Researcher: The target is a SnoaL-like domain-containing protein from Pseudomonadota, possibly one domain of a longer chain. Target sequence: MSWRGKSGSTNRLAQTRSDAMSQQAAVVADNSPSLDLINQINDAFNSNDVSGIMPFFTDDACFNTTRGPGVEGSTYQGKKAIAEAFQALFDSVETVRWEPTDVRIAGDKVYCEYMRKARSKDGDETEWMTIDVISFRDGLMTQKNSYTKVRNA
The binder is a small designed protein of 86 residues. Starting binder sequence: GKRISLFQGELLSVDEDEDGTRTYQFIWDVYEVDEDGKQKFLDYLSEAEVKVEVFPEEPNDLKALAKTVEIGRQRVKEYFEELLKQ
Which part of the target does it face?

Modeller: It faces a mixed surface. One side is a helix running from Glu84 to Ser92, with Leu89 exposed. Around it lie strand residues such as Tyr76, Arg116, Thr126 and Trp128, and loops carrying Arg67, Lys121, Asp122 and Arg151 to Ala153. Acidic Asp122 and Asp124 sit at one edge, basic Arg67 at another. The structures, and every verdict on binding, come from computer models and not from measurements.

Researcher: Take the first mutant: p.Arg3Lys and p.Leu6Ile in binder strand 1, p.Gln8Gly in the loop after it, and p.Glu10Leu in strand 2. How does it compare with the parent sequence?

Modeller: It is predicted to be strongly deleterious, so the parent sequence stays. In the parent, Arg3 forms a salt bridge with target Asp124, the backbone of Leu6 hydrogen-bonds to Asp122, Gln8 reaches Leu89, Trp128 and Arg116, and Glu10 hydrogen-bonds to Thr66. The model cannot place the mutant reliably, so its new contacts are unknown. Leucine cannot replace Glu10's hydrogen bond, which may contribute, but four mutations share the blame.

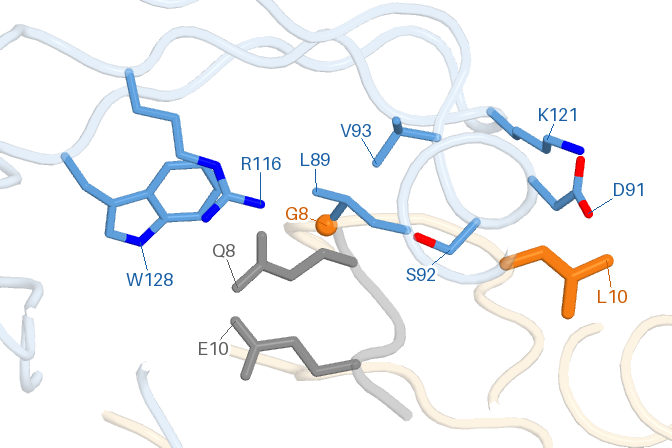
Close-up of p.Gln8Gly and p.Glu10Leu laid onto the parent pose, old side chains gray, new ones orange and target residues, including Leu89, Arg116 and Trp128, blue. Here and below, any dashes link polar atoms that lie close in one sampled model; the description keeps to bonds found in a majority of the models.

Researcher: What about p.Ile4His and p.Leu6His in strand 1, with p.Glu10Leu and p.Leu11Tyr in strand 2?

Modeller: This mutant also ranks far worse, and the parent sequence is unchanged. Ile4 has only slight contact with Asp122, while Leu11 lies against target Tyr76, Glu84 and Ala85 and its backbone hydrogen-bonds to Tyr76. Again there is no dependable pose to compare. Tyrosine is bulkier than leucine and may not fit at position 11, though the other mutations could be responsible.

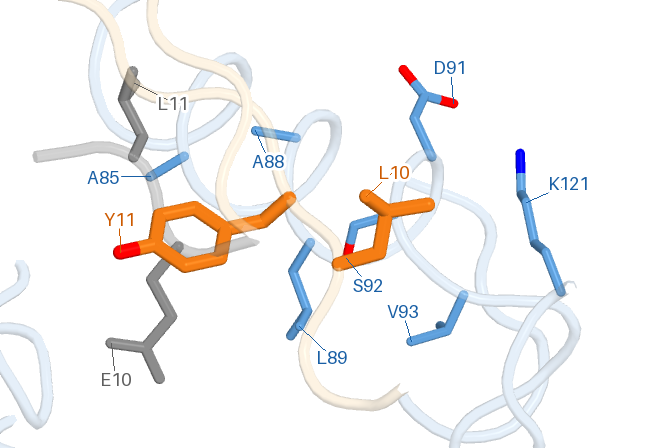
Close-up of p.Leu11Tyr and p.Glu10Leu laid onto the parent pose, with target residues including Ala85, Ala88 and Leu89.

Researcher: Next, p.Glu10His in strand 2, p.Asp29Trp in strand 3 and p.Lys77Arg in the helix.

Modeller: Strongly deleterious, by prediction; the parent sequence stands. Asp29 pairs with target Arg67 and Lys77 with Asp122, both through salt bridges, and Glu10 holds Thr66. Lys77Arg keeps its positive charge, but Asp29Trp gives up the negative charge facing Arg67, a plausible source of trouble. With no trustworthy pose, the three effects cannot be separated.

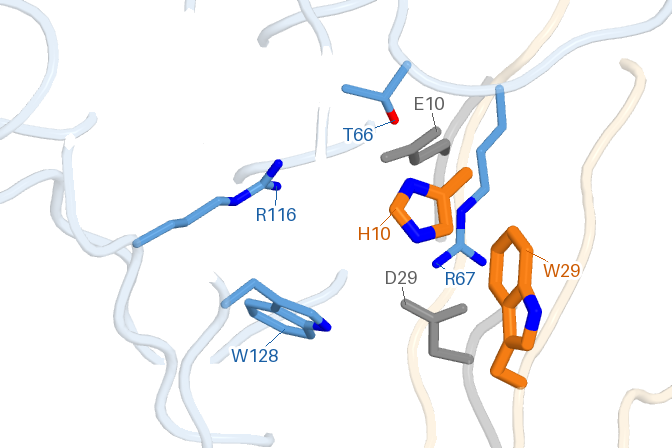
Close-up of p.Glu10His and p.Asp29Trp laid onto the parent pose, with target residues Thr66, Arg67, Arg116 and Trp128.

Researcher: Now p.Phe7Met in strand 1 and p.Leu62Asn in the helix.

Modeller: This mutant is a better predicted binder and becomes the parent sequence. Phe7 touches target Ser120, Asp124, Glu125 and Thr126; Met7 keeps most of that, swapping Glu125 for Ala118. Leu62 rests on Gln87, whereas Asn62 only grazes Gln87 and Asp91, and nearby Leu65 loses Glu84. The listed contacts do not explain the gain, and the two mutations are not separated.

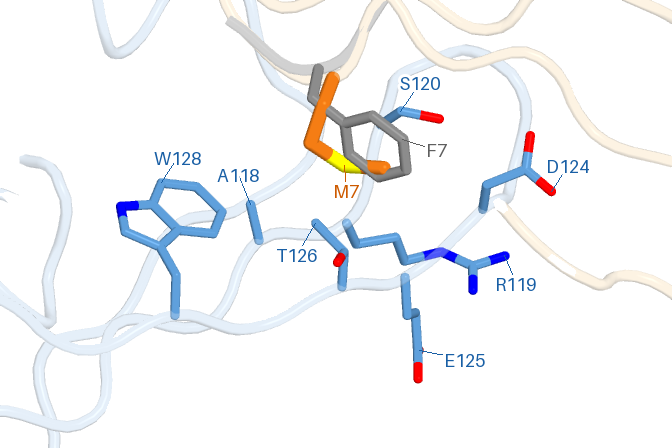
Close-up of p.Phe7Met, with target residues including Ala118, Ser120, Asp124 and Thr126.

Researcher: From that parent, p.Met7Gln goes in together with p.Lys38Ser, in the loop before strand 4.

Modeller: It ranks far worse, so both mutations are dropped. Met7 sits among Ala118, Ser120, Asp124 and Thr126, while Lys38 has no lasting contact with the target. The model gives no reliable pose for the pair, and the parent's contacts alone do not account for so large a fall.

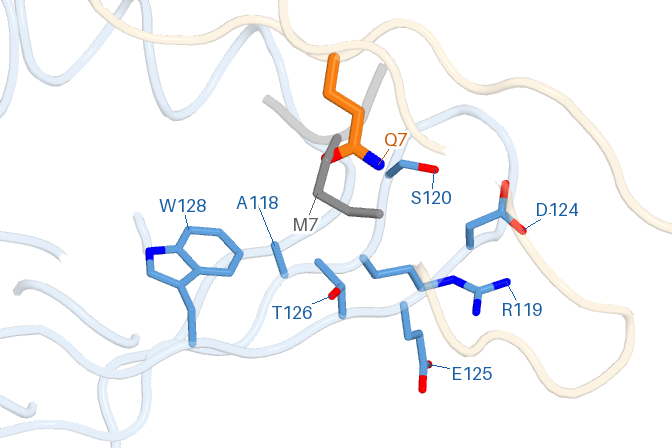
Close-up of p.Met7Gln laid onto the parent pose, with target residues including Ala118, Ser120, Asp124 and Thr126.

Researcher: And p.Tyr24Phe in strand 3, p.Pro59Val in a loop and p.Arg73Lys in the helix?

Modeller: Predicted to be deleterious; the parent sequence remains. Tyr24 hydrogen-bonds to target Glu84, and Phe24, lacking the hydroxyl, has no steady contact. Arg73 lies along Lys121 and forms a salt bridge with Asp122, but Lys73 makes only slight contact with either. Position 59 is away from the target in both versions. Strand 1 also loosens: Ser5 loses Ser120 and Asp124, and Leu6 loses its backbone bond to Asp122. The missing hydroxyl is one likely cost among several.

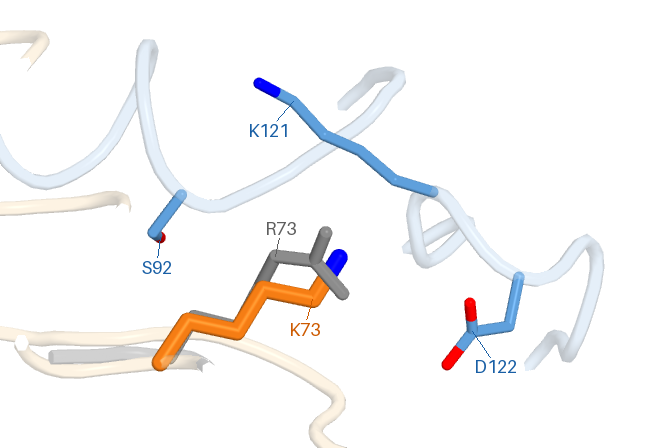
Close-up of p.Arg73Lys, with target residues Ser92, Lys121 and Asp122.

Researcher: Suppose p.Met7Gln is paired instead with p.Gln39Leu in strand 4.

Modeller: That mutant ranks worse than the parent sequence, which is kept. Gln7 gains a hydrogen bond to Thr126 but gives up Ala118, Ser120 and Asp124. Gln39 hydrogen-bonds to Thr126 and to the backbone of Glu125; Leu39 lies against Asp124 instead. Ser5 also loses Ser120. A nonpolar leucine beside a charged aspartate is probably a poor exchange, though Gln7 may share the cost.

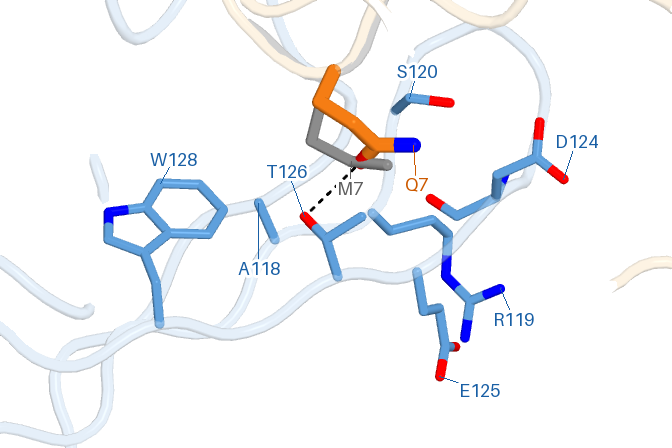
Close-up of p.Met7Gln, with target residues including Ala118, Ser120, Asp124 and Thr126.

Researcher: What do p.Ile4Thr in strand 1 and p.Leu11Ile in strand 2 do?

Modeller: Together they are predicted to be strongly deleterious, and neither is carried forward. Ile4 has little contact with the target, whereas Leu11 covers Tyr76, Glu84 and Ala85. The changes look modest, yet the mutant has no pose worth trusting. The contacts do not show why, or which mutation matters more.

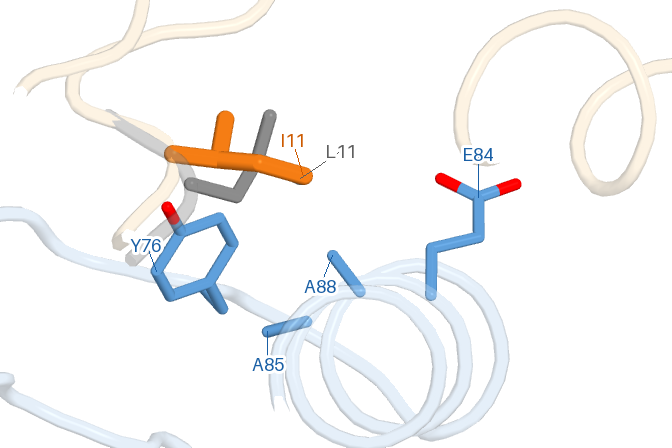
Close-up of p.Leu11Ile, with target residues Tyr76, Glu84, Ala85 and Ala88.

Researcher: Next come p.Gln8Gly in the loop, p.Tyr31Phe in strand 3, p.Phe41Asn in strand 4 and p.Gln74Ala in the helix.

Modeller: A poorer predicted binder, so the parent sequence holds. Gln8 loses its hydrogen bond to Arg116 and its contacts with Leu89 and Trp128; Gly8 merely brushes Ser92 and Val93. Phe31 settles more firmly on Trp128, and Asn41 hydrogen-bonds to the backbone of Arg151 but leaves Asn152. Gln74 is idle before and after. Glycine has no side chain to fill Gln8's place, which probably hurts.

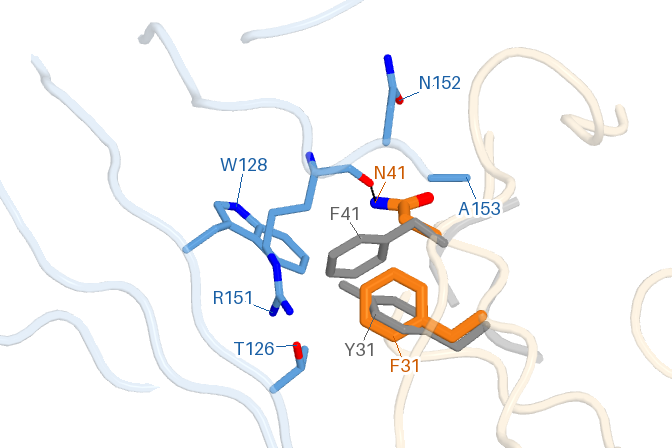
Close-up of p.Phe41Asn and p.Tyr31Phe, with target residues including Trp128, Arg151 and Asn152.

Researcher: Does p.Gln8Gly behave differently with p.Gln39Pro in strand 4 and p.Pro59Asp in the loop?

Modeller: The combination still ranks worse and is not kept. Gly8 again gives up Leu89, Arg116 and Trp128. Pro39 loses Gln39's hydrogen bonds to Thr126 and the Glu125 backbone, keeping only a light touch on Thr126. Position 59 stays clear of the target. Two polar side chains that held the target are gone, which may explain the drop.

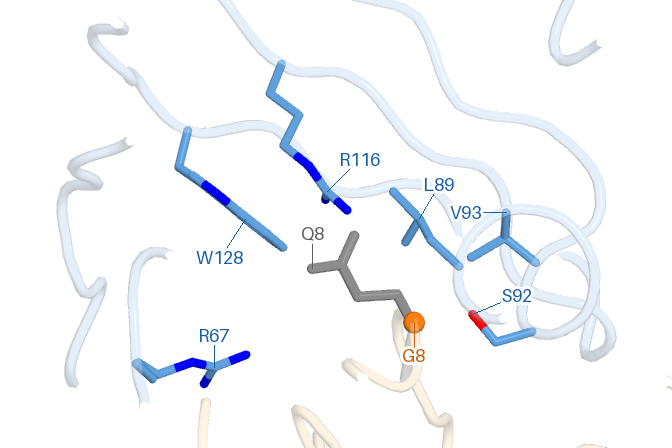
Close-up of p.Gln8Gly, with target residues including Leu89, Arg116 and Trp128.

Researcher: And p.Gln8Gly with only p.Asp43Arg, in strand 4?

Modeller: Again predicted to be deleterious, leaving the parent sequence in place. Gly8 makes the same losses, and Asp43's slight contact with Asn152 disappears in Arg43. Glu10 gains a hydrogen bond to the backbone of Thr66 and Leu65 returns to Glu84, but these do not compensate in the ranking. The lost Gln8 side chain is the likelier cause, though Asp43Arg is not excluded.

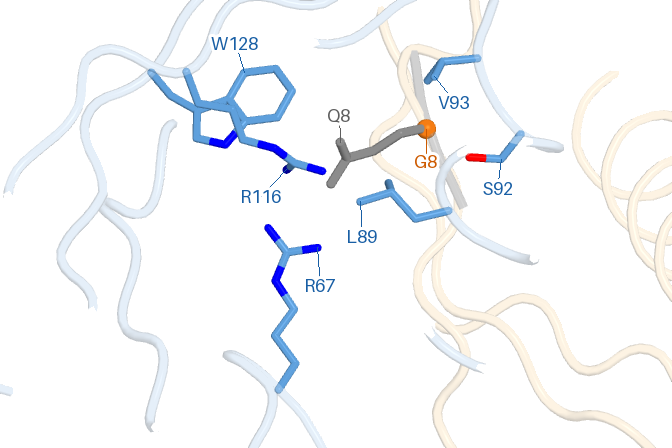
Close-up of p.Gln8Gly, with target residues including Arg67, Leu89, Arg116 and Trp128.

Researcher: Then p.Leu11Met and p.Leu12Asn in strand 2, p.Ile27Gln in strand 3 and p.Asp43Arg in strand 4.

Modeller: This one ranks worse, and the parent sequence is retained. Met11 keeps Leu11's contacts with Tyr76, Glu84 and Ala85. Asn12 keeps the backbone bonds to Ser74 and Tyr76 and adds a side-chain bond to Ser74. Gln27 still rests on Arg67, while Arg43 loses Asn152. The notable loss is elsewhere: Glu10 no longer forms its salt bridge with Arg67. Losing that pairing of opposite charges may outweigh the rest.

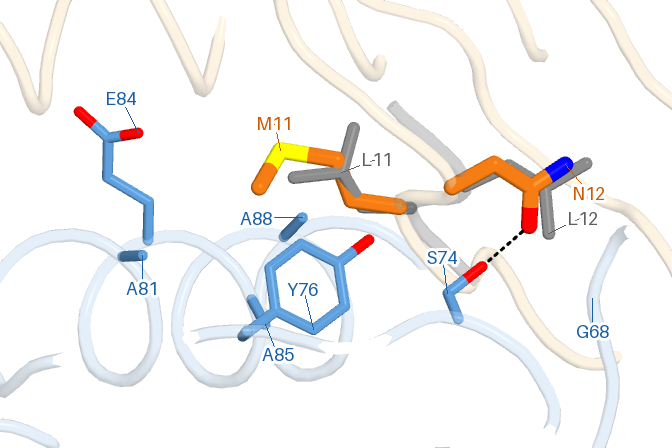
Close-up of p.Leu11Met and p.Leu12Asn, with target residues including Ser74, Tyr76, Glu84 and Ala85.

Researcher: Now p.Met7Gln in strand 1, p.Gln8Asn in the loop, and p.Phe41Lys and p.Leu42Met in strand 4.

Modeller: Predicted to be beneficial, and all four mutations enter the new parent sequence. Gln7 hydrogen-bonds to Thr126 but loses its wider contacts. Asn8 leaves Leu89 and Arg116, stays on Trp128, and its backbone bonds to Arg67. Lys41 keeps Phe41's contacts with Arg151 and Asn152 and adds hydrogen bonds to both. Met42, like Leu42, has no steady contact. Ser5, Gln39 and Leu65 each lose a contact, while Ala66 reaches Asp91 and Glu47 forms a salt bridge with Arg67. That extra charge pair may help; no single mutation can claim the gain.

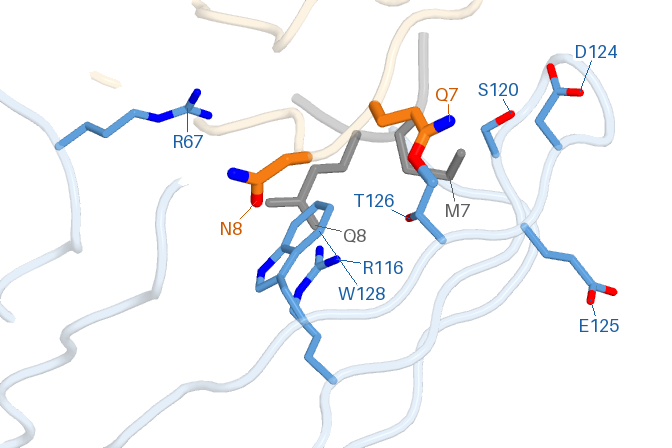
Close-up of p.Met7Gln and p.Gln8Asn, with target residues including Arg67, Asp124, Thr126 and Trp128.

Researcher: From there, p.Asn8Ala in the loop, p.Glu10Ala in strand 2 and p.Asn62Asp in the helix?

Modeller: The mutant ranks far worse, so the parent sequence stays. Asn8 holds Arg67 through its backbone and touches Trp128; Glu10 bonds to Thr66 and forms a salt bridge with Arg67; Asn62 lies on Gln87. No credible pose shows what replaces them. Alanine at position 10 removes the charge that pairs with Arg67, a likely part of the damage.

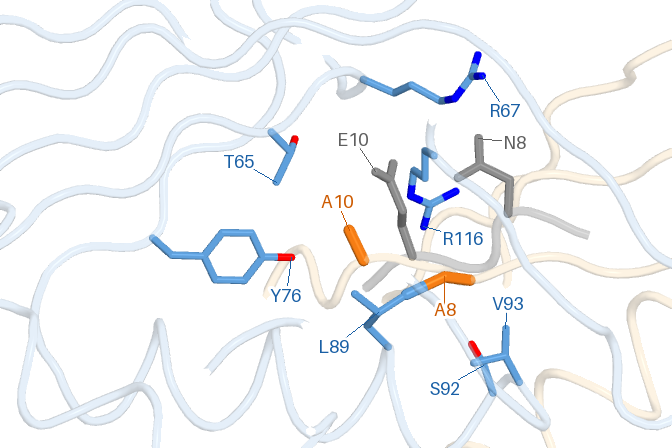
Close-up of p.Asn8Ala and p.Glu10Ala, with target residues including Thr65, Arg67 and Arg116.

Researcher: What about p.Gln25Glu in strand 3 with p.Asn62Pro in the helix?

Modeller: Roughly neutral, by prediction, and the parent sequence is kept. Position 25 has no steady target contact with either residue. Asn62 rests on Gln87, whereas Pro62 only grazes Asp91. That contact apparently contributes little.

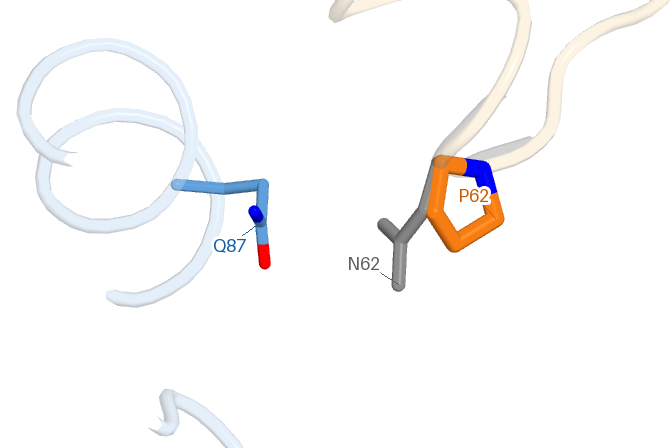
Close-up of p.Asn62Pro, with target residue Gln87.

Researcher: Next, p.Ser5Gly in strand 1, p.Lys38Ser in the loop and p.Asp43Arg in strand 4.

Modeller: It is a better predicted binder and takes over as the parent sequence. Ser5 loses its hydrogen bond to Asp124, leaving Gly5 with faint contact there and at Asp122. Positions 38 and 43 have no lasting contact before or after. Meanwhile Gln7 bonds to the backbone of Asp124 and Tyr31 to that of Arg151. Against this, Gln39 loses the Glu125 backbone, Lys41 loses Asn152, and Glu35 sits near like-charged Asp124. The new polar contacts may outweigh the losses, but the contributions are not separated.

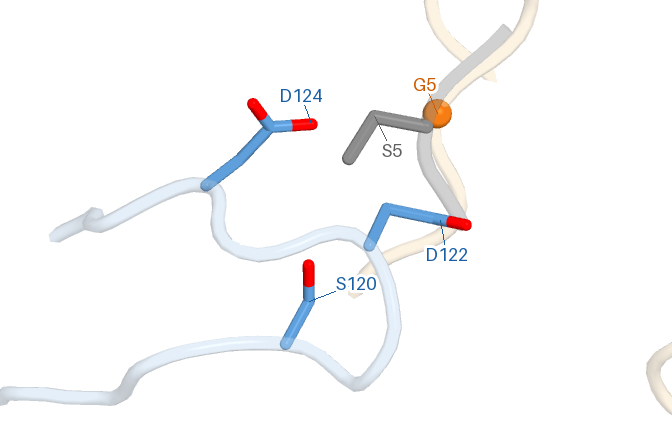
Close-up of p.Ser5Gly, with target residues Ser120, Asp122 and Asp124.

Researcher: And p.Ile4Tyr in strand 1, p.Asp29Tyr in strand 3 and p.Met42Thr in strand 4?

Modeller: Strongly deleterious in the prediction; nothing is carried forward. Ile4 grazes Asp122, Asp29 forms its salt bridge with Arg67, and Met42 now lies against Thr126. The mutant cannot be placed with confidence. Tyr29 lacks the negative charge that Arg67 meets in the parent, one plausible reason.

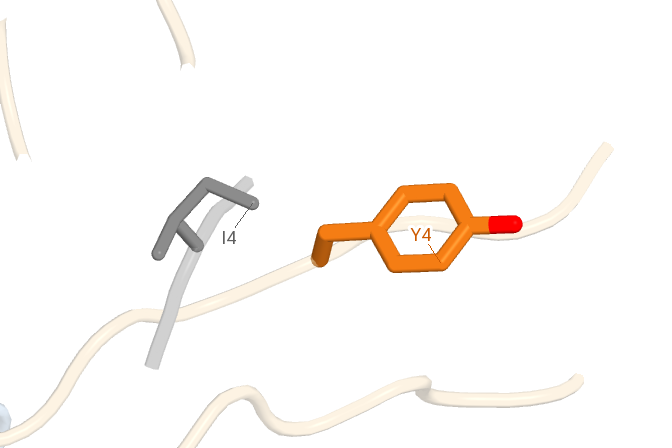
Close-up of p.Ile4Tyr laid onto the parent pose, with no target residue near enough to be drawn.

Researcher: Then p.Leu12Phe in strand 2 with p.Leu65Pro in the helix.

Modeller: This pair ranks far worse, and the parent sequence survives. The backbone of Leu12 bonds to Ser74 and Tyr76, and Leu65 sits on Gln87. Neither contact can be traced in the mutant for want of a reliable pose. Phenylalanine's greater size may disturb strand 2, but the proline is an equal suspect.

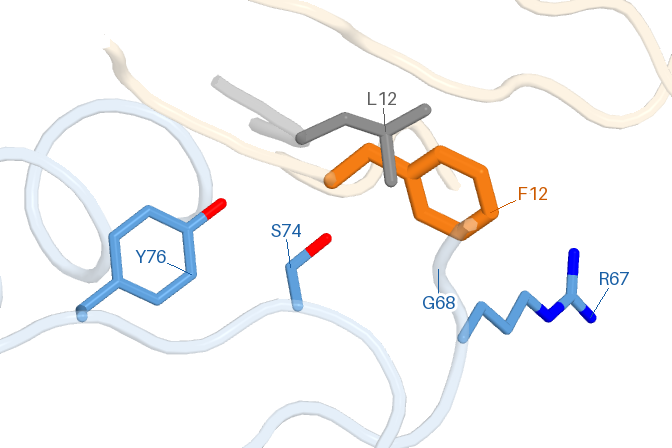
Close-up of p.Leu12Phe, with target residues Arg67, Gly68, Ser74 and Tyr76.

Researcher: Finally, p.Asn8Lys in the loop, p.Glu10Asp in strand 2, p.Asp29Tyr in strand 3 and p.Tyr44Met in strand 4.

Modeller: Predicted to be strongly deleterious, so the parent sequence is unchanged. Asn8, Glu10 and Asp29 all engage Arg67, and Tyr44 lies against Asn152. Asp10 keeps its charge on a shorter side chain, but Lys8 brings a positive charge towards Arg67 and Tyr29 removes a negative one. That shift in charge probably hurts, although no dependable pose confirms it.

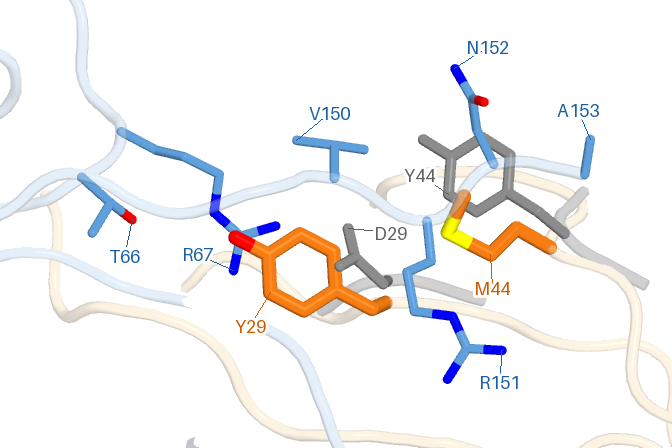
Close-up of p.Tyr44Met and p.Asp29Tyr laid onto the parent pose, with target residues including Arg67, Arg151 and Asn152.

Researcher: Which sequence is the overall best?

Modeller: The parent sequence that gained p.Ser5Gly, p.Lys38Ser and p.Asp43Arg. It ranks far better than the starting design, and its interface is modelled with confidence, though real binding remains unknown. Final binder sequence: GKRIGLQNGELLSVDEDEDGTRTYQFIWDVYEVDEDGSQKKMRYLSEAEVKVEVFPEEPNDNKALAKTVEIGRQRVKEYFEELLKQ

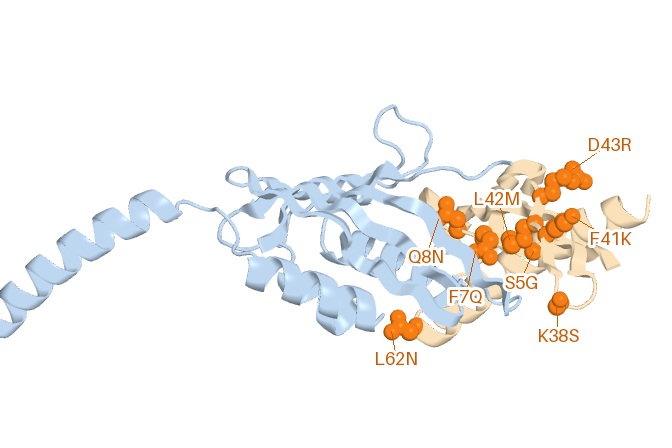
The whole final complex, target pale blue and binder pale orange, with the side chains that differ from the start shown as orange spheres.

Researcher: So what does this target want from a binder?

Modeller: The predictions favor matching its charges. Around Arg67, they favor acids at binder positions 10, 29 and 47. Every mutant that changes Glu10 or Asp29 ranks far worse, always alongside other mutations; Glu47 is never varied. Facing Asp122 and Asp124, they favor positive side chains: Arg3, Lys40, Arg73 and Lys77. Arg73Lys weakens its contacts within a poorer mutant, so the same charge may not be enough.

Against the helix and Tyr76, the model keeps nonpolar Leu11, Leu65 and Val69. Tyr or Ile at position 11 appears only in mutants that fail badly, while Met preserves the contacts in a milder loss. Tyr24 offers Glu84 a hydroxyl worth keeping.

Position 8 favors a side chain that reaches Trp128: Gln and Asn both serve, while Gly accompanies a worse ranking each time. Position 7 accepts Met or Gln, depending on its partners, and position 62 tolerates Asn or Pro.

What to avoid, then, is stripping acids from around Arg67, adding positive charge there, or emptying position 8. Position 4 also deserves caution: His, Thr and Tyr all occur in failed mutants, although Ile4 hardly meets the target and the contacts do not say why. Glu35, close to Asp124, is an untested place to relieve like charges.